Target: glycosyl transferase family 2 from Paenibacillus rigui, possibly a single domain of it.

Target sequence: MRDWSRAGVSIIVSTKRPHHFNNILKNYSRQRYRLKELIIILHKNNINLEHYRKKAQRYHQVSVYQMSEKYRLGRCLNYGISKSRYPVIAKFDDDDYYSPYYLSEQVKALYRKKTDVVGKRAYYVYLKPTKKLIIRFPKQRKQFVKFVTGGTLLFKKKLKVRFSPQASLGEDINFLEKCRKRGYKIYSTTPYNYVYLRRNNRSHSWKTSMKYLMKGSKFIKKTAHYRKMTTRKV

Starting minibinder sequence: MTRKEKLEIGELYLEKMLEHPNKDAVAVLTKEIAEALAEILRSRPQRPFSNKNRIYKTDDGTEFVAKRFKEDGVTYFYLEELSSEN

The predicted pose of the binder on its target:
């Protein structure tokens, strides 16, 4: 039977962009996995915290906290973990898509592969301005890997590794490096059930970052229906 | 860790830095990975030096200055995109 389904999951989201609040709530409420909570860190000064707490009250087990912009992302993530009640931690990004089967897939893998860290190395990217669906690192699925994308990080809370509190960039890479140094294995699941949503930006660094994104990528299809194409009960 | 593995990690950091190329985007690196990242950036410069900071240039002509600082014994590293226009 599914003994992994009795493990509670604490989902941590830190965001500097409160306009993604509804997307965060939708990604949470969409999860078919039942034993879950959501901890939202509003990483921004001068916000109406009670407004967001009232919106969150319509959802089961959602907590909202505020942290000063003087703190960096790693500290905010660790704060969210300190507020967690469940033995499994899931890191969600504020602006991506998580399908109804995402948590079920990741938690199942955590326990079935007898590992402390899971994520997705093979993963879908949707380029919103051009409606193009691509897949990154498509062969690095259903195997142990060196890295997983940070929006798919899921691990046991008892892990002896936390985010670097001083990091605001590459906090996921740093976390995974510490995991590997301690001998923790990192398992990459299927590319399904998560989509990195890439939006338009006109900066030069954006254009260069697109070249990096395309390294190791394969074009799938131009489509409006990326959610259906990437959702699988696994 | 092999040299290939260090360079792979350095490339992951560079990708992140290009998405968020400002002073508030701070990576925490080990010395080994900071050296690998510096090697990656050095392999691309069109204009390797400016004043006290090293300028890095990507294939598409985007210019960055690499800045670093220490806090509590930890070296922090970030790329700041140079404005193409003032």
């Amino acid at each position: 039977m599914r003994d992994w389904s009795r493990a509670g999951v604490s989902i941590i989201v830190s965001t500097k962009r409160p306009h993604h609040f509804n997307n965060i709530l939708k990604n949470y409420s969409r999860q078919r996995y039942r034993l879950k909570e959501l901890i939202i860190i509003l990483h921004k000064n001068n916000i109406n915290l009670e407004h967001y707490r009232k919106k969150a009250q319509r959802y089961h087990q959602v907590s909202v906290y505020q942290m000063s912009e003087k703190y960096r992302l790693g500290r905010c993530l660790n704060y969210g973990i300190s507020k967690s009640r469940y033995p499994v931690i899931a890191k969600f990004d504020d602006d991506d898509y998580y399908s109804p089967y995402y948590l079920s897939e990741q938690v199942k893998a955590l326990y079935r592969k007898k590992t402390d860290v899971v994520g997705k190395r093979a993963y879908y990217v949707y380029l919103k301005p051009t409606k193009k669906l691509i897949i990154r690192f498509p062969k690095q699925r259903k195997q142990f890997v060196k890295f997983v994308t940070g929006g798919t990080l899921l691990f046991k809370k008892k892990l002896k590794v936390r985010f670097s509190p001083q990091a605001s960039l590459g906090e996921d890479i740093n976390f995974l490096e510490k995991c590997r140094k301690r001998g923790y294995k990192i398992y990459s699941t299927t590319p399904y059930n998560y989509v990195y949503l890439r939006r338009n930006n006109r900066s030069h660094s954006w254009k260069t970052s697109m070249k990096y994104l395309m390294k190791g990528s394969k074009f799938i299809k131009k489509t409006a229906h990326y959610r259906k194409m990437t959702t699988r009960k696994v | 860790m092999t040299r290939k593995e260090k360079l792979e990690i350095g490339e992951l950091y560079l990708e992140k830095m290009l998405e968020h190329p400002n002073k508030d985007a701070v990576a925490v690196l080990t010395k080994e990975i900071a050296e690998a990242l510096a090697e990656i950036l050095r392999s691309r410069p069109q204009r390797p030096f400016s004043n006290k900071n090293r300028i890095y240039k990507t294939d598409d002509g985007t210019e960055f200055v690499a800045k670093r600082f220490k806090e509590d014994g930890v070296t922090y590293f970030y790329l700041e995109e140079l404005s193409s226009e003032n």

All structures and outcomes here are computed rather than measured, so real binding may differ.

## Round 1: Positions 9, 19 and 81

Problem: Is the Ile9→Asn, Glu19→Asn, Glu81→Thr variant a stronger or weaker binder than its parent, the best design so far?

Solution: Far weaker, by prediction. In the binder's first helix, Ile9 packs against target Phe147 and Glu177, while Asn9 only grazes the surface. Glu19 gives up a salt bridge to target Arg198 and a hydrogen bond to Tyr196 for neutral hydrogen bonds to Arg198 and Ser209. Thr81 loses target Ser205. Any of these losses could contribute.

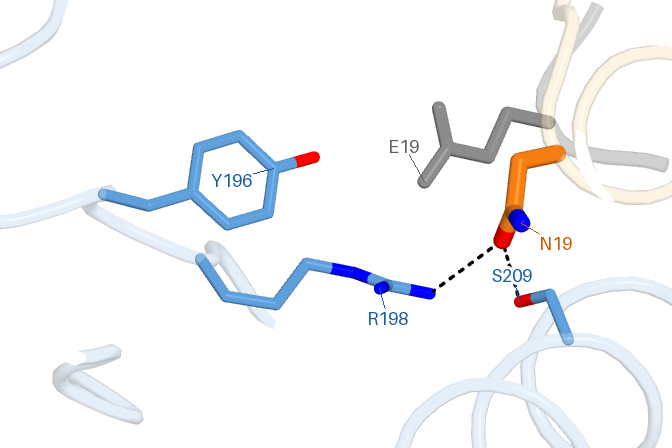
Glu19→Asn beside target Tyr196, Arg198 and Ser209, with the old side chain gray, the new one orange and target residues blue. In every panel, a dashed line is a polar contact in that particular model; only those that persist from model to model count as bonds in the text.

## Round 2: Position 25

Problem: If the binder carried Ala25→Asn, would its binding get stronger?

Solution: No, it is predicted to weaken. Both versions of this loop residue rest against target Leu169, so the contacts do not explain the drop. A polar amide may suit that hydrophobic neighbor less well than a methyl group.

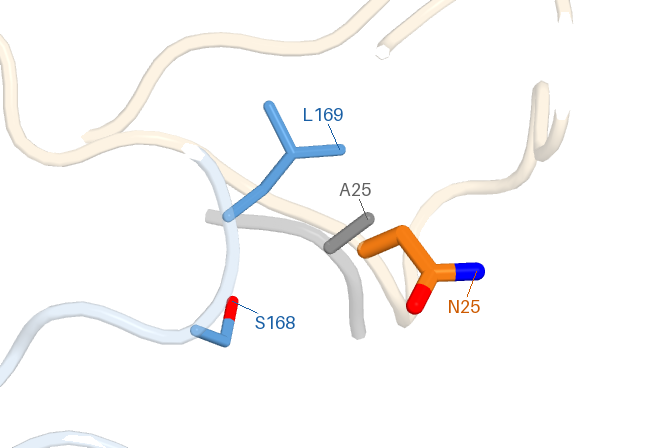
Ala25→Asn beside target Ser168 and Leu169.

## Round 3: Positions 25, 26 and 33

Problem: Can I order Ala25→Arg, Val26→Asn and Ile33→Phe without worrying about losing binding?

Solution: No, predicted binding drops sharply, and the variant has no reliable placement on the target. In the parent, Ala25 touches target Leu169, while Val26 packs against Arg72 and hydrogen bonds through its backbone to Ser168 and Leu169. Polar replacements may unsettle this loop, though the swap in the second helix, where Ile33 has no steady contact, could also matter.

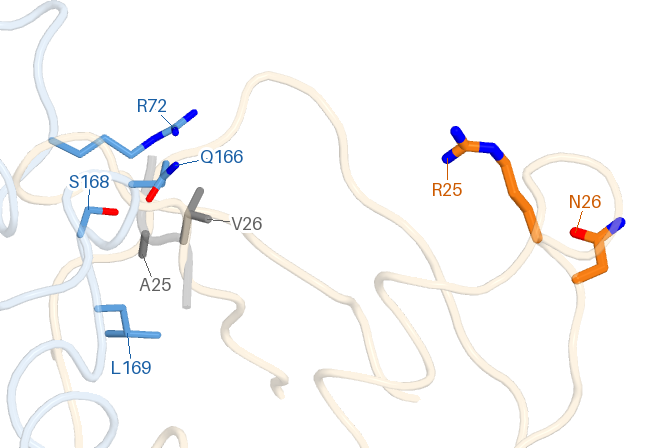
Val26→Asn and Ala25→Arg laid onto the parent's pose, with target Arg72, Gln166, Ser168 and Leu169.

## Round 4: Position 16

Problem: In short, what is the expected effect of Lys16→His?

Solution: It is expected to diminish binding. Histidine keeps the first helix's packing against target Leu169 and Ile173 but loses the salt bridge to Asp172. Lysine probably fits because its long carbon chain covers the hydrophobic residues while its charged tip reaches the acid.

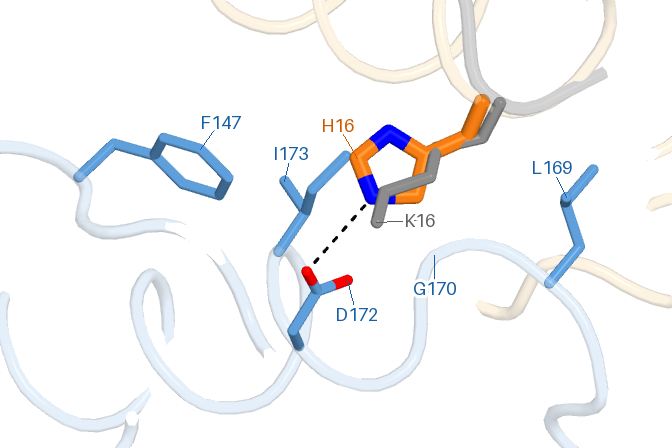
Lys16→His among target Phe147, Leu169, Gly170, Asp172 and Ile173.

## Round 5: Positions 13, 18 and 59

Problem: Does the binder come out stronger or weaker with Tyr13→Phe, Leu18→Phe and Asp59→Phe?

Solution: Weaker, in the prediction. Phe13 still touches target Ile173 but, lacking a hydroxyl, loses the hydrogen bond to the Asn174 backbone. Phe18 largely repeats leucine's contacts, and Phe59 adds packing on target Lys211 and Tyr212. The extra aromatic surface apparently fails to offset the losses, which include binder Leu12's contact with target Ile173.

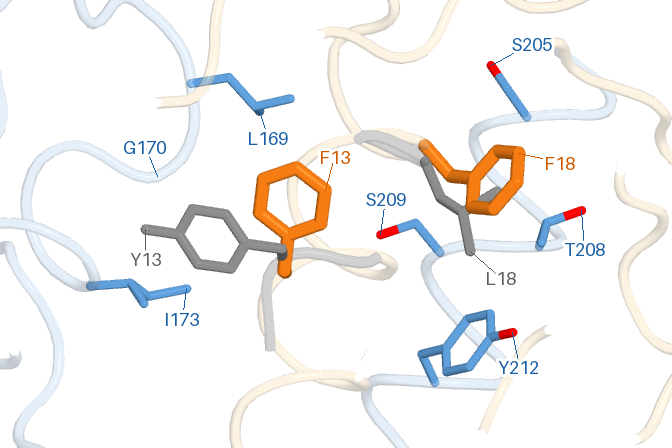
Leu18→Phe and Tyr13→Phe with target Leu169, Gly170, Ile173, Ser205, Thr208, Ser209 and Tyr212.

## Round 6: Positions 13, 69 and 81

Problem: Would Tyr13→Trp, Phe69→Tyr and Glu81→Asp strengthen binding?

Solution: No, modelled binding weakens instead. Trp13 packs against target Gly170, Ile173 and Asn174 without tyrosine's hydrogen bond. Tyr69 gains a hydrogen bond to target Arg72, and the shorter Asp81 keeps its bond to Ser205 but not its packing. Position 13 is again a suspect, though its effect is not isolated.

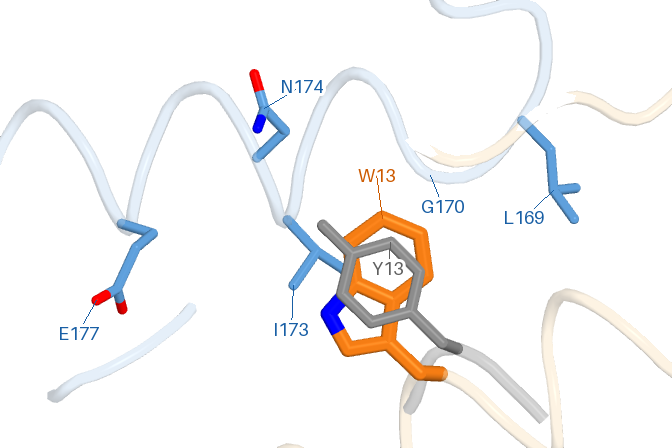
Tyr13→Trp with target Leu169, Gly170, Ile173, Asn174 and Glu177.

## Round 7: Positions 60, 71 and 76

Problem: Can I make Asp60→Ser, Glu71→Asp and Tyr76→Phe without losing binding?

Solution: Yes, predicted binding holds about steady, and the parent stays. Ser60 lets go of target Thr208, Phe76 lets go of Gln166, and Asp71 only brushes Thr208. The lost hydrogen bonds may be worth little, or a new one from binder Thr30 to target Glu177 may compensate.

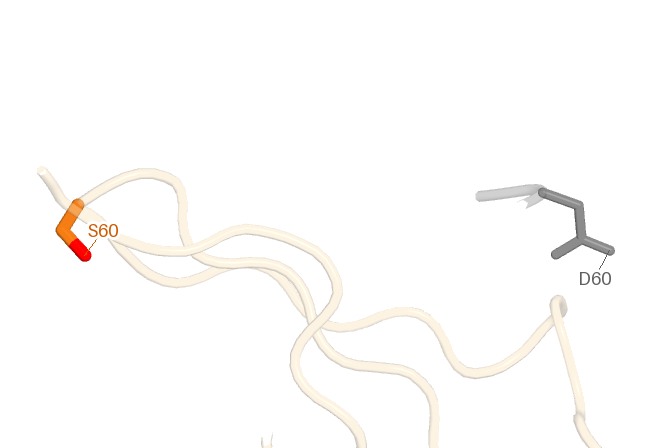
Asp60→Ser with the old binder laid onto the new pose and no target residue near enough to draw.

## Round 8: Positions 29, 30 and 85

Problem: Briefly, what should Leu29→Glu, Thr30→Asp and Glu85→Ser do to binding?

Solution: They are expected to enhance it, and all carry forward into a new parent. None of the old loop residues has a steady target contact. Now Glu29 hydrogen bonds to target Ser164 and Asp30 forms a salt bridge with Lys181, while Ser85 stays uninvolved. These added polar pairings plausibly outweigh losses elsewhere, including the bond from binder Tyr13 to the target's Asn174 backbone.

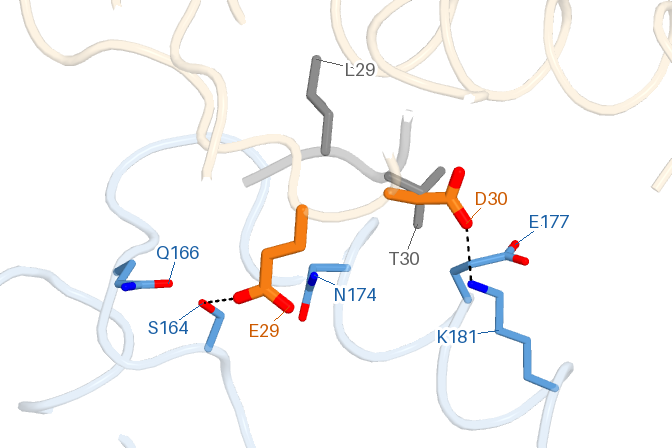
Leu29→Glu and Thr30→Asp with target Ser164, Gln166, Asn174, Glu177 and Lys181.

## Round 9: Position 76

Problem: Is the Tyr76→Arg variant a stronger or weaker binder than the parent?

Solution: Stronger, as computed, so it becomes the parent. In the preceding design, Tyr76 on the third strand leans on target Arg72 and hydrogen bonds to it. Arginine instead bonds to both the backbone and side chain of target Gln166, which seems to outweigh the nearby positive charge of Arg72. Binder Glu8 also gains a salt bridge to target Arg180, and Tyr13 a hydrogen bond to Glu177.

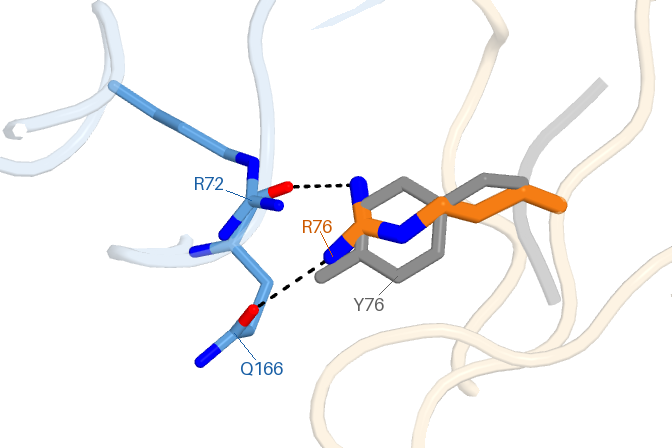
Tyr76→Arg with target Arg72 and Gln166.

## Round 10: Positions 15, 57 and 59

Problem: If the binder carried Glu15→Arg, Lys57→Phe and Asp59→Glu, would it bind more strongly?

Solution: Yes, it is predicted to, and this variant becomes the parent. Glu15 hardly reaches the target, whereas Arg15 packs against target Phe137 despite like charges at Arg121 and Arg136. In the first strand, Glu59 gains packing and a backbone hydrogen bond with target Tyr212, while Phe57 makes no steady contact. Neighboring Asp60 picks up a salt bridge to target Lys215. Better coverage of the target's aromatic rings may explain the gain.

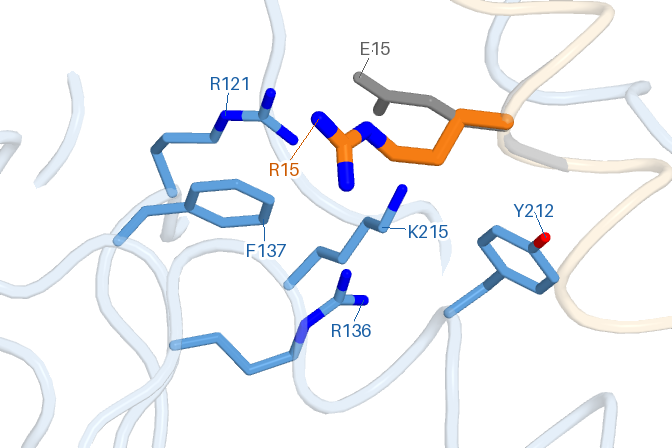
Glu15→Arg with target Arg121, Arg136, Phe137, Tyr212 and Lys215.

## Round 11: Position 13

Problem: Can I order Tyr13→Arg without risking binding?

Solution: No, predicted binding falls steeply. The contacts do not show why: arginine still packs against target Ile173, turns the hydrogen bond with Glu177 into a salt bridge and adds a bond to Asn174. Given the phenylalanine and tryptophan variants, the site may prefer tyrosine's particular combination of ring and hydroxyl.

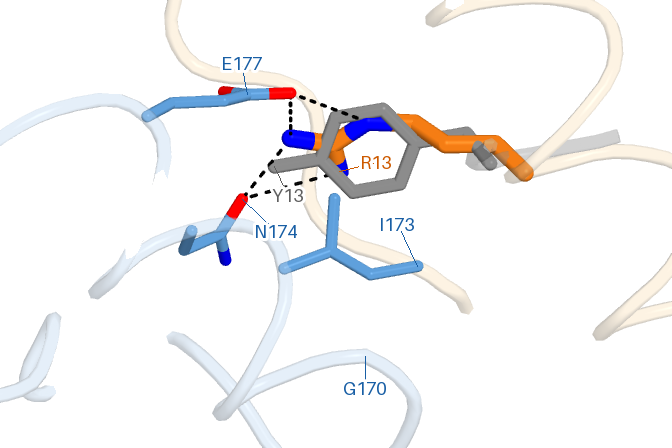
Tyr13→Arg with target Gly170, Ile173, Asn174 and Glu177.

## Round 12: Position 21

Problem: What effect on binding is expected from Pro21→Val?

Solution: Essentially none is expected, and the parent stays. Just after the first helix, proline touches target Thr208 and Ser209, while valine touches Ser205 and Thr208. Either compact nonpolar side chain appears adequate.

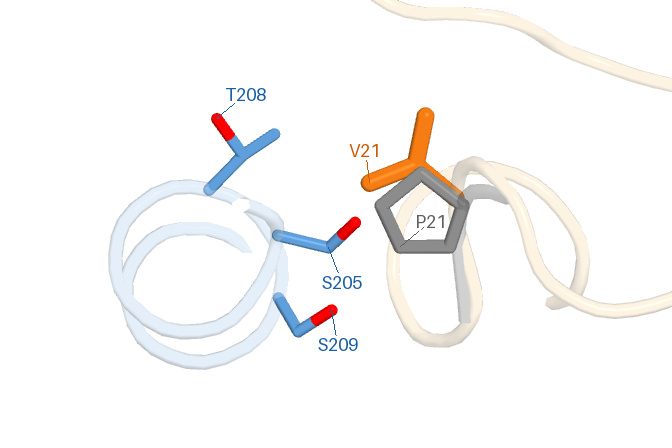
Pro21→Val with target Ser205, Thr208 and Ser209.

## Round 13: Positions 16, 30 and 76

Problem: Is a binder with Lys16→Gly, Asp30→His and Arg76→Ser stronger or weaker than the parent?

Solution: Much weaker, according to the prediction. Gly16 loses the salt bridge to target Asp172 and nearly all the packing, and glycine tends to destabilize helices. His30 loses the salt bridge to target Lys181, Ser76 no longer reaches Gln166, and the binder shifts position. The blame cannot be divided among these swaps.

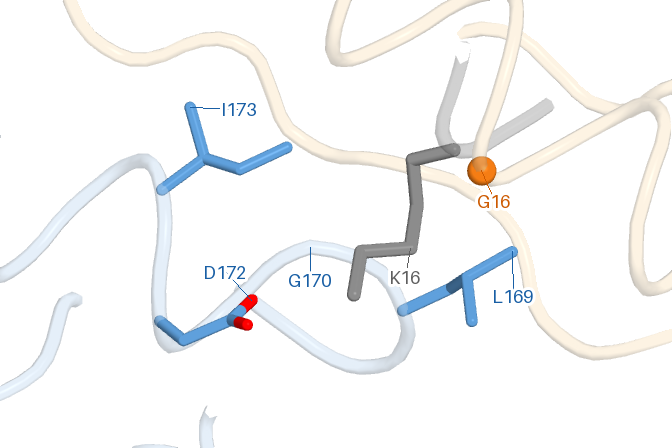
Lys16→Gly with target Leu169, Gly170, Asp172 and Ile173.

## Round 14: Positions 8, 16 and 64

Problem: Would binding get stronger with Glu8→Asp, Lys16→Leu and Phe64→Leu?

Solution: No, it is predicted to weaken greatly, with no dependable bound arrangement. In the parent, Glu8 pairs with target Lys146 and Arg180, Lys16 with Asp172, and Phe64 packs against Thr208. Aspartate may be too short to bridge its partners, Leu16 has no charge to offer, and Leu64 supplies less surface.

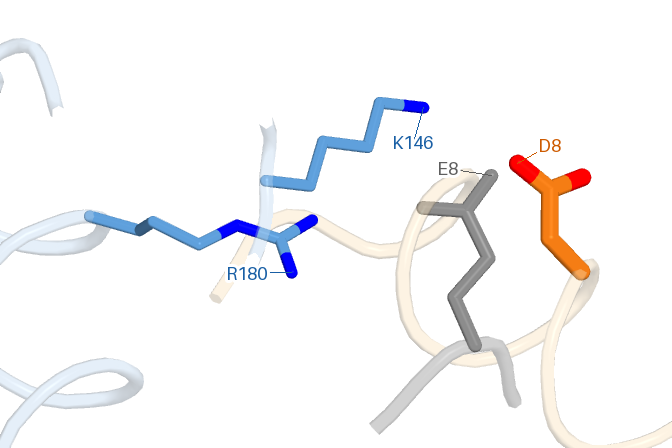
Glu8→Asp laid onto the parent's pose, with target Lys146 and Arg180.

## Round 15: Positions 18, 25 and 60

Problem: Can I order Leu18→Tyr, Ala25→Leu and Asp60→Glu and keep binding?

Solution: No, computed binding drops a long way. Position 18 moves from target Tyr212 to Thr208. Glu60 also leaves Tyr212 and switches its salt bridge from target Lys215 to Lys211, while Leu25 only skims Arg72, Ser168 and Leu169. The larger side chains may force the accompanying shift of the binder, in which Glu8 loses target Arg180 and Tyr13 loses Glu177.

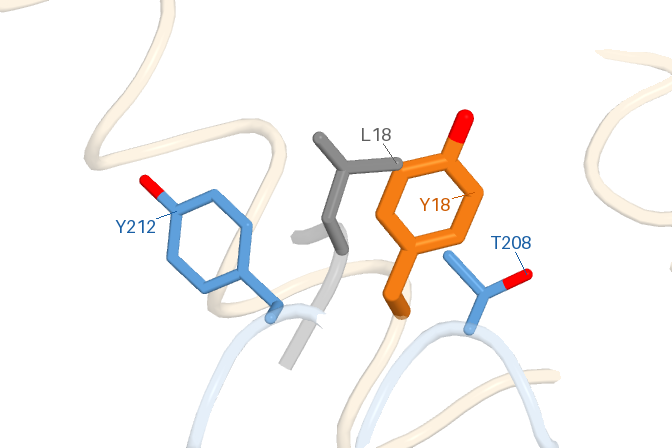
Leu18→Tyr with target Thr208 and Tyr212.

## Round 16: Positions 22, 27 and 71

Problem: What is the expected effect of Asn22→Ile, Ala27→Leu and Glu71→Met?

Solution: Little change is expected, so the parent stays. Leu27 turns a light touch into packing against target Gln166 and Ala167, but Met71 gives up a salt bridge to Arg72. Position 22 has little contact either way. The gain and loss may cancel.

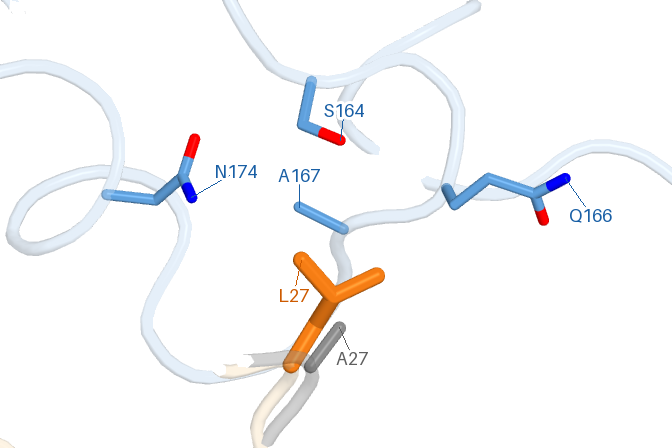
Ala27→Leu with target Ser164, Gln166, Ala167 and Asn174.

## What the predictions favor

The best design comes from round 10 and carries Glu15→Arg, Leu29→Glu, Thr30→Asp, Lys57→Phe, Asp59→Glu, Tyr76→Arg and Glu85→Ser. Its interface is modelled confidently, and its predicted binding is far better than the starting design's.

Final sequence: MTRKEKLEIGELYLRKMLEHPNKDAVAVEDKEIAEALAEILRSRPQRPFSNKNRIYFTEDGTEFVAKRFKEDGVTRFYLEELSSSN

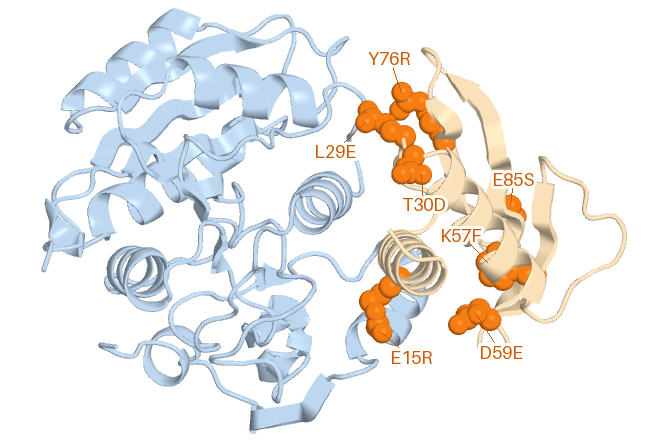
The final complex, with the target pale blue, the binder pale orange and side chains that differ from the start as orange spheres.

The predictions favor a first helix that covers the target's Phe147, Leu169 and Ile173 with nonpolar surface and meets the surrounding polar groups. Binder Leu12 supplies packing, Tyr13 a ring with a hydroxyl for target Glu177, and Lys16 a long chain with a charge for Asp172. Binder Glu8 reaches target Lys146 and Arg180.

Around that core, they favor arginine at binder position 76 for target Gln166. From grouped swaps, they also favor acids at 29 and 30 for target Ser164 and Lys181, Arg15 against Phe137, and Leu18, Glu59 and Asp60 around Tyr212.

Binder positions 21, 22, 27 and 71 appear tolerant. The predictions argue against replacing Tyr13, Lys16 or the small Ala25 and, less certainly, against shortening Glu8, making Ile9 or Val26 polar, or enlarging Leu18. An added salt bridge alone does not ensure better predicted binding.